The surface this binder covers on its target, a DJ-1/PfpI family protein from Pseudomonas aeruginosa, is formed by a helix and the strands beside it. It is largely hydrophobic in the middle, with polar and charged residues around the rim. The binder is a 77-residue minibinder that lays its beta strands across this patch.

Target sequence: MPEPRLIACLIYPDVMSLDVTGPLQVFASANVERQRQGLPPFYRIQVLGERSEAVPSSAGIRICADLAWRDCPPESLDTLLVPGGLGVEAQTRNADLLAWLKAAEPCIRQLGSVCS

Starting binder sequence: SRIETTIYEDAQGRIYILRIRYLDNNTLVGVNGVLTENDDGELELQSGIKIIIDLSDPDDPDVIFEPATIDDFDLNQ

Every structure and every effect of a sequence change here is computed, not measured. Each trial makes several swaps in the template, the best design so far. Swaps are always in the binder, and the target's residues are marked as such.

## Trial 1

What do L18E, I49M, V63I and F65I do to predicted binding?

Result: They impair it. F65 lies against target F27, T79, L81, Q110 and G112, whereas the smaller I65 keeps only target G112. The binder's E18 loses target Q25. M49 and I63 both reach more of the target, apparently without making up the difference.

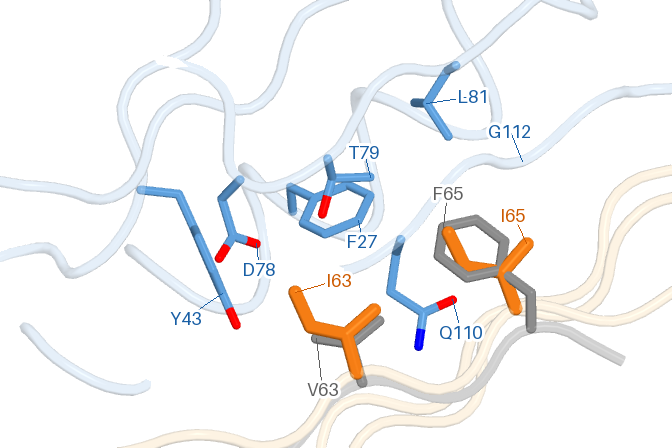
F65I and V63I near target F27, Y43 and Q110, with old side chains gray, new ones orange and target residues blue. In every panel, a dashed line is a polar contact in that particular model; a bond that most other predictions lack is treated as absent in the text.

## Trial 2

Would Y22T, I49L and I51W tighten or loosen the modelled grip?

Result: Loosen it greatly. The binder can no longer be placed reliably. In the template, I51 sits on target P23, V26 and F27, where tryptophan may be too bulky.

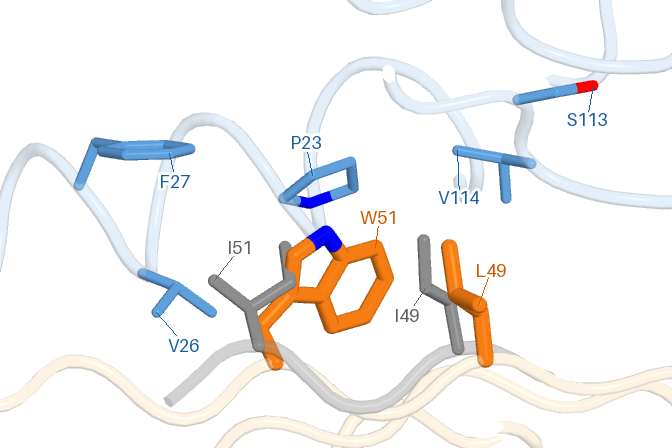
I51W and I49L beside target P23, V26, F27 and V114.

## Trial 3

Could Y22H, D59S, P61V and F65Y cost the binder some of its predicted grip?

Result: Yes, a great deal. The hydroxyl-bearing Y65 hydrogen-bonds to target T79 but gives up target L81 and G112. Nearby, D60 loses its salt bridge to target R5, and V63 its backbone hydrogen bond to target Q110, suggesting that this edge of the binder shifts.

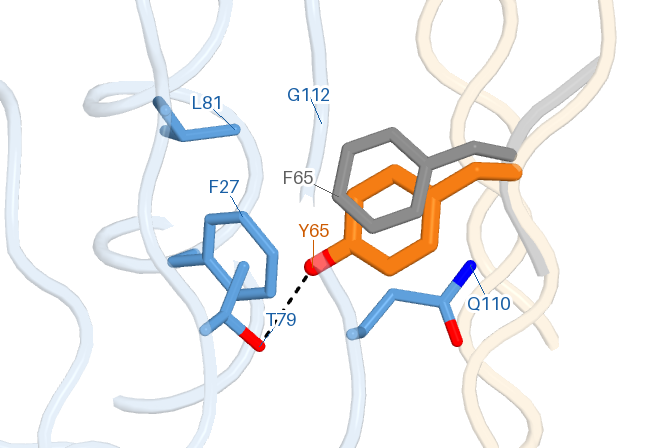
F65Y among target F27, T79, L81 and Q110.

## Trial 4

Does the L18W, I20L, L28F variant weaken or strengthen the computed association?

Result: It weakens it sharply, leaving no dependable placement. The original side chains line the target helix from G22 to E33. Larger rings and a differently branched leucine may keep the binder's strands from lying flat against it.

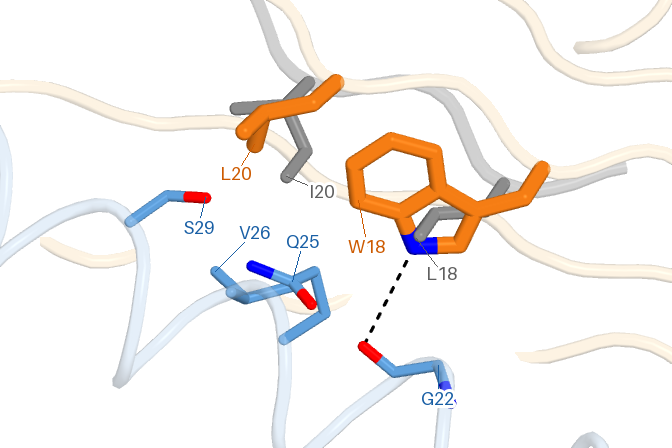
L18W and I20L facing target G22, Q25, V26 and S29.

## Trial 5

How does predicted affinity change with R2K, L18Y and Y22D?

Result: It falls steeply. K2 keeps the positive charge of R2 but not its salt bridge to target E33, while D22 puts a negative charge near that same glutamate. This probable repulsion comes with the loss of N26's hydrogen bond to target Q37, although the binder's Y18 adds contact with target L18.

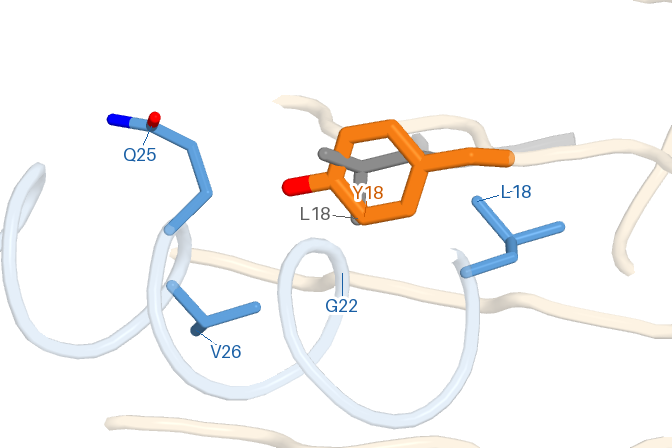
The binder's L18Y near target L18, G22 and Q25.

## Trial 6

What effect do R2E, Y16L, I20S and P58W have on modelled binding?

Result: They impair it severely, and the binder's position becomes uncertain. The old contacts suggest why: R2E reverses the charge facing target E33, and I20S removes hydrophobic cover from target Q25 and V26. P58W also changes the loop resting on target R34 and L39.

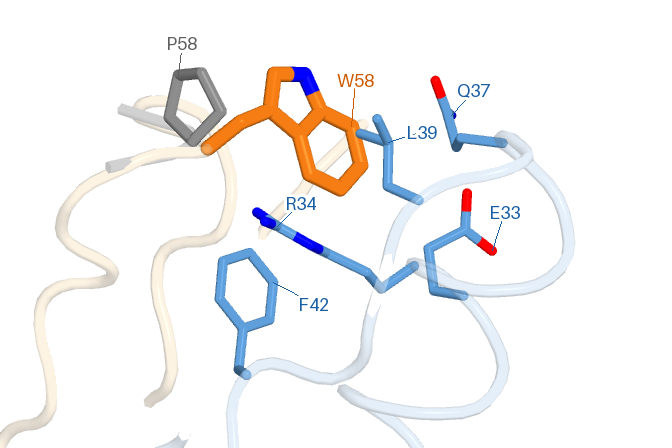
P58W near target R34, Q37, L39 and F42.

## Trial 7

Would L18Y, L28F and P61M make the predicted grip tighter or looser?

Result: Much looser, with no trustworthy bound arrangement. The binder's Y18 still allows one in trial 5, so suspicion falls more on L28F, which may crowd target S29 and A30, or on P61M, which removes a rigid proline next to target F42.

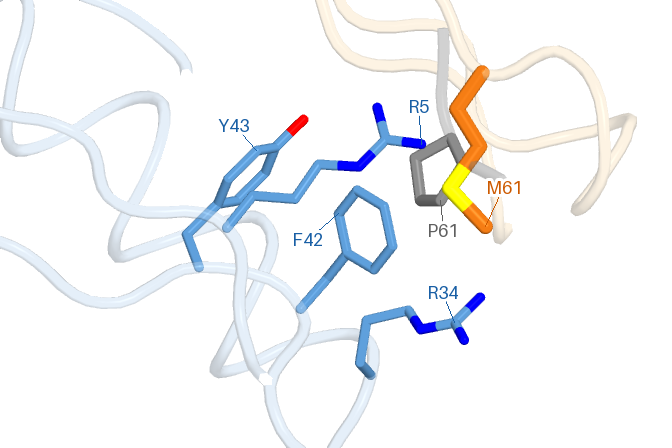
P61M beside target R5, F42 and Y43.

## Trial 8

Could L18A, N32Y and F65I cost the binder any of its modelled grip?

Result: No, the predicted grip tightens, and this variant becomes the template. N32 only grazes the target, but Y32 spreads over target L18, D19, G22, P23 and V114 and hydrogen-bonds to that aspartate. Tyrosine suits such a spot, offering a flat ring for glycine and proline and a hydroxyl for the acid. The binder's S47 also gains a hydrogen bond to the backbone of target V114.

A18 loses steady contact, and I65 covers less than F65, though it adds a backbone hydrogen bond to target Q110. Y32 is a plausible source of the gain, perhaps given room by A18, but the swaps are not tested separately.

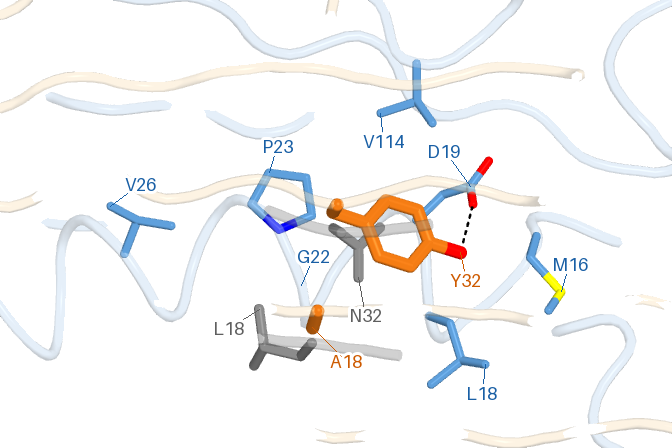
N32Y and L18A near target L18, D19, G22, P23 and V114.

## Trial 9

Do L28Y, I49K and I51Y weaken or strengthen the predicted association?

Result: They weaken it greatly, and no reliable complex emerges. Lysine brings a charge to where I49 meets target P23, G112 and V114. The tyrosines may overfill the spaces that L28 and I51 occupy along the target helix.

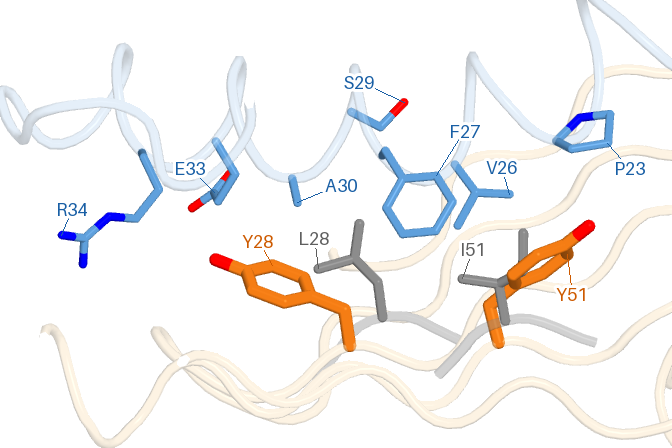
L28Y and I51Y along target P23, V26, F27 and A30.

## Trial 10

What happens to predicted affinity with R2A, P61I, D62E and V63I?

Result: It drops sharply. The placement is too uncertain to show new contacts. Alanine cannot replace R2's salt bridge to target E33, and the other swaps may disturb the stretch that holds target R5, R109 and Q110.

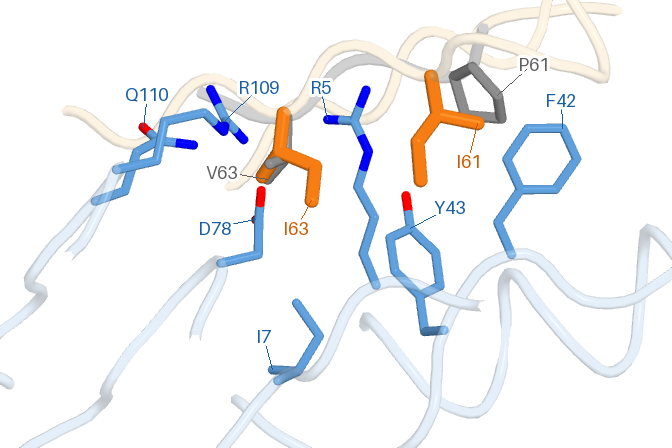
V63I and P61I near target R5, F42, R109 and Q110.

## Trial 11

What do Y8K, L55D, D60S and D62L do to computed binding?

Result: They impair it badly. S60 and L62 give up salt bridges to target R5 and R109, respectively, so this basic patch loses its acidic partners. D55 hydrogen-bonds to target Y43 but abandons leucine's packing against target A30 and R34, probably a poor exchange.

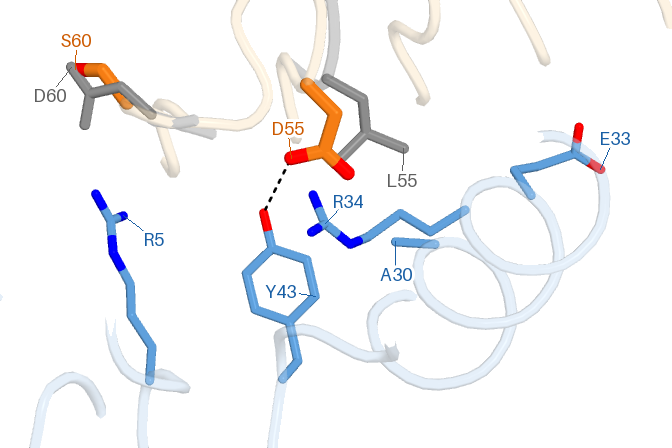
L55D and D60S beside target R5, A30, R34 and Y43.

## Trial 12

Would S47I, I49L, D59Y and V63N tighten or loosen the expected grip?

Result: Tighten it, so this variant is the new template. Like V63, N63 touches target F27 and makes a backbone hydrogen bond to target Q110. It also hydrogen-bonds to target R5, Y43, D78 and R109, which suggests that a small amide suits this polar pocket better than valine.

I47 trades serine's hydrogen bond for packing along target V114, C115 and S116, and Y59 reaches target M1, while L49 retains only target P23. Any of the added contacts may contribute.

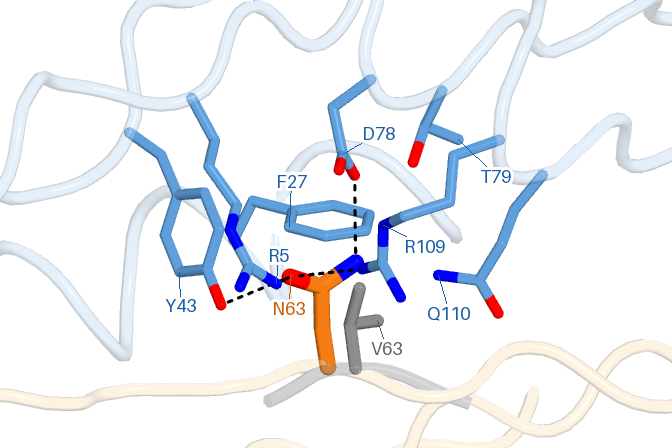
V63N among target R5, F27, Y43, D78, R109 and Q110.

## Trial 13

Could I53D, L55N and I65V cost the binder part of its computed grip?

Result: Yes, much of it, and the binder finds no well-defined position. I53 normally nestles among target V26, F27, A30 and Y43, where burying aspartate's charge is likely costly. The other swaps remove further hydrophobic surface.

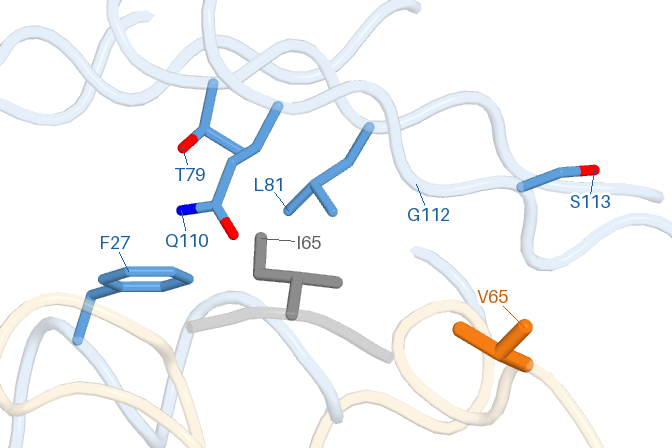
I65V near target F27, T79 and Q110, with the variant overlaid on the earlier design's pose.

## Trial 14

Does the Y16I, I20K, Y32W, N63Q variant weaken or strengthen the modelled association?

Result: It weakens it markedly. W32 loses tyrosine's hydrogen bonds to target D19, I16 leaves target M16, and K20 exchanges packing on target Q25 and V26 for a hydrogen bond to target S29. Q63 remains well hydrogen-bonded but no longer rests against target F27 and Y43, so polar contacts alone seem insufficient.

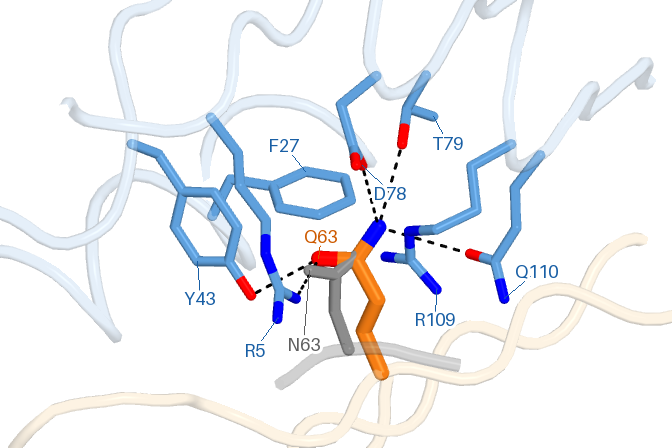
N63Q among target R5, Y43, D78, T79 and R109.

## Trial 15

How does predicted affinity respond to Y16I, P61F, D62E and I65N?

Result: It falls a long way. F61 leaves proline's place on target P2 and F42 for target R109, and E62, though still acidic, loses the salt bridges to target R5 and R109. Polar N65 gives up target F27 and T79. I16 keeps tyrosine's partners, so the trouble probably lies in the other swaps.

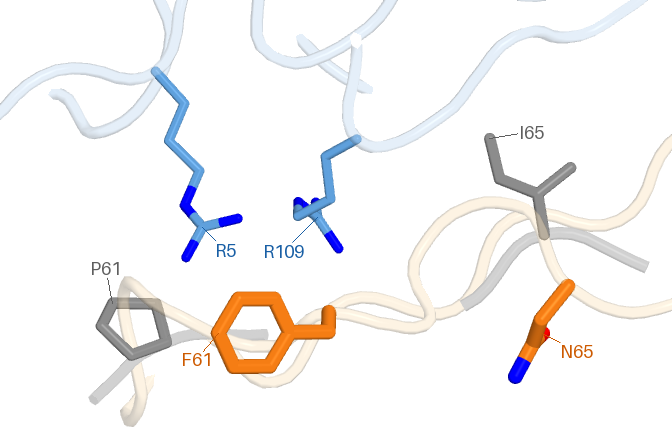
P61F and I65N with target R5 and R109, the old binder overlaid on the new pose.

## Trial 16

Would I20L, I47Y, I51F and I64A leave the predicted grip tighter or looser?

Result: Far looser, with no credible fit to inspect. As in trials 2 and 9, an aromatic ring at binder position 51 may crowd the target helix. Y47 could also fit poorly where isoleucine follows target V114 to S116.

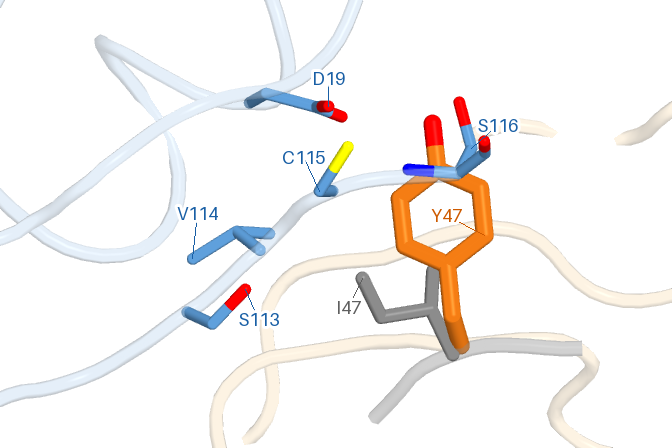
I47Y near target V114, C115 and S116, with the variant overlaid on the earlier design's pose.

## Trial 17

Could Y8K, N26H and Y32R cost the binder some of its expected grip?

Result: Yes, the predicted loss is large, and the bound arrangement is unresolved. Both tyrosines lie against target L18, and flexible, charged side chains probably replace their rings poorly. N26H also alters the hydrogen-bond partner of target Q37.

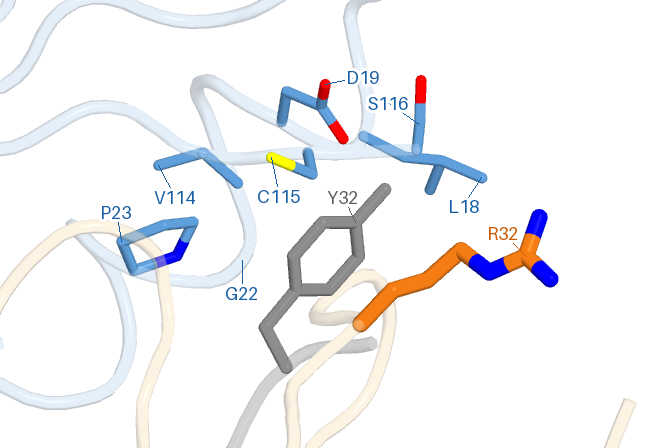
Y32R beside target L18, D19, P23 and V114.

## Trial 18

Do I20V, I51V, L55H and I65T weaken or strengthen the computed association?

Result: They weaken it substantially. V20 loses target Q25 and V26, V51 loses target P23, and T65 loses target F27 and T79, so the shorter side chains appear to underfill the interface. H55 moves to target F42 and Y43, and P58's backbone hydrogen bond to target R34 disappears.

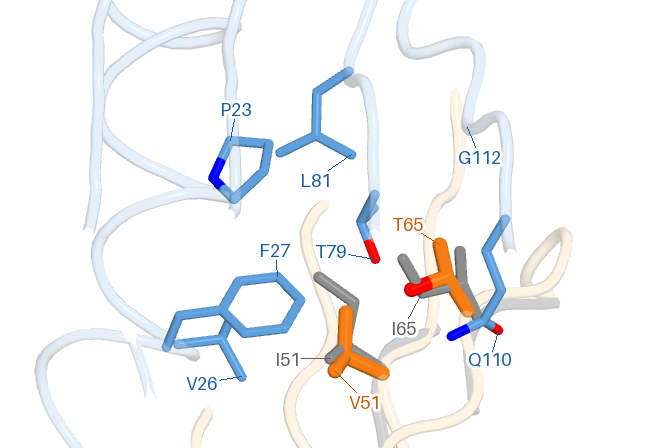
I65T and I51V near target P23, V26, F27, T79 and Q110.

## Trial 19

What change in predicted affinity follows Y32H, N63P and I65F?

Result: It declines steeply. H32 no longer engages target D19 or V114. P63, lacking asparagine's amide, loses the hydrogen bonds to target R5, Y43, D78 and R109. F65 regains target L81, apparently too little to compensate.

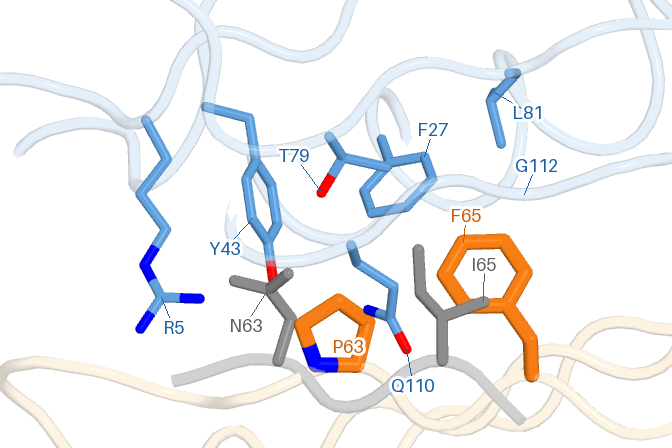
N63P and I65F among target R5, F27, Y43, L81 and Q110.

## What the predictions favor

The best design is the template from trial 12, whose predicted binding is far better than the starting design's and whose interface is modelled with confidence. It carries L18A, N32Y and F65I from trial 8, together with S47I, I49L, D59Y and V63N.

Final binder sequence: SRIETTIYEDAQGRIYIARIRYLDNNTLVGVYGVLTENDDGELELQIGLKIIIDLSDPYDPDNIIEPATIDDFDLNQ

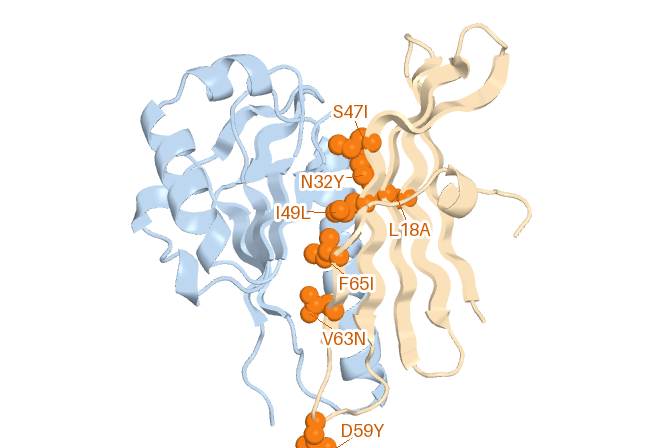
The whole final complex, with the target pale blue, the binder pale orange and side chains that differ from the start as orange spheres.

Because the swaps come in groups, each preference is an inference. At the center, the predictions favor branched aliphatic side chains: I20, L28, L49, I51, I53 and L55 cover the target helix, including its P23, V26, F27 and A30. I47 extends this cover to target V114 through S116, and I65 to target T79.

On either side, they favor residues that both pack and hydrogen-bond: tyrosine at binder position 32 for target D19 and its neighbors, and asparagine at binder position 63 for the pocket around target Y43 and D78. At the rim they favor complementary charges, with R2 facing target E33 and D62 facing target R5 and R109, and they favor keeping the loop's P61 against target F42.

The predictions argue against aromatic rings at binder positions 28 and 51, shortened side chains at 20 and 51, and charged or polar ones at 20, 49, 53 and 55. They also disfavor placing an acid beside target E33, or stripping the acids that face target R5 and R109.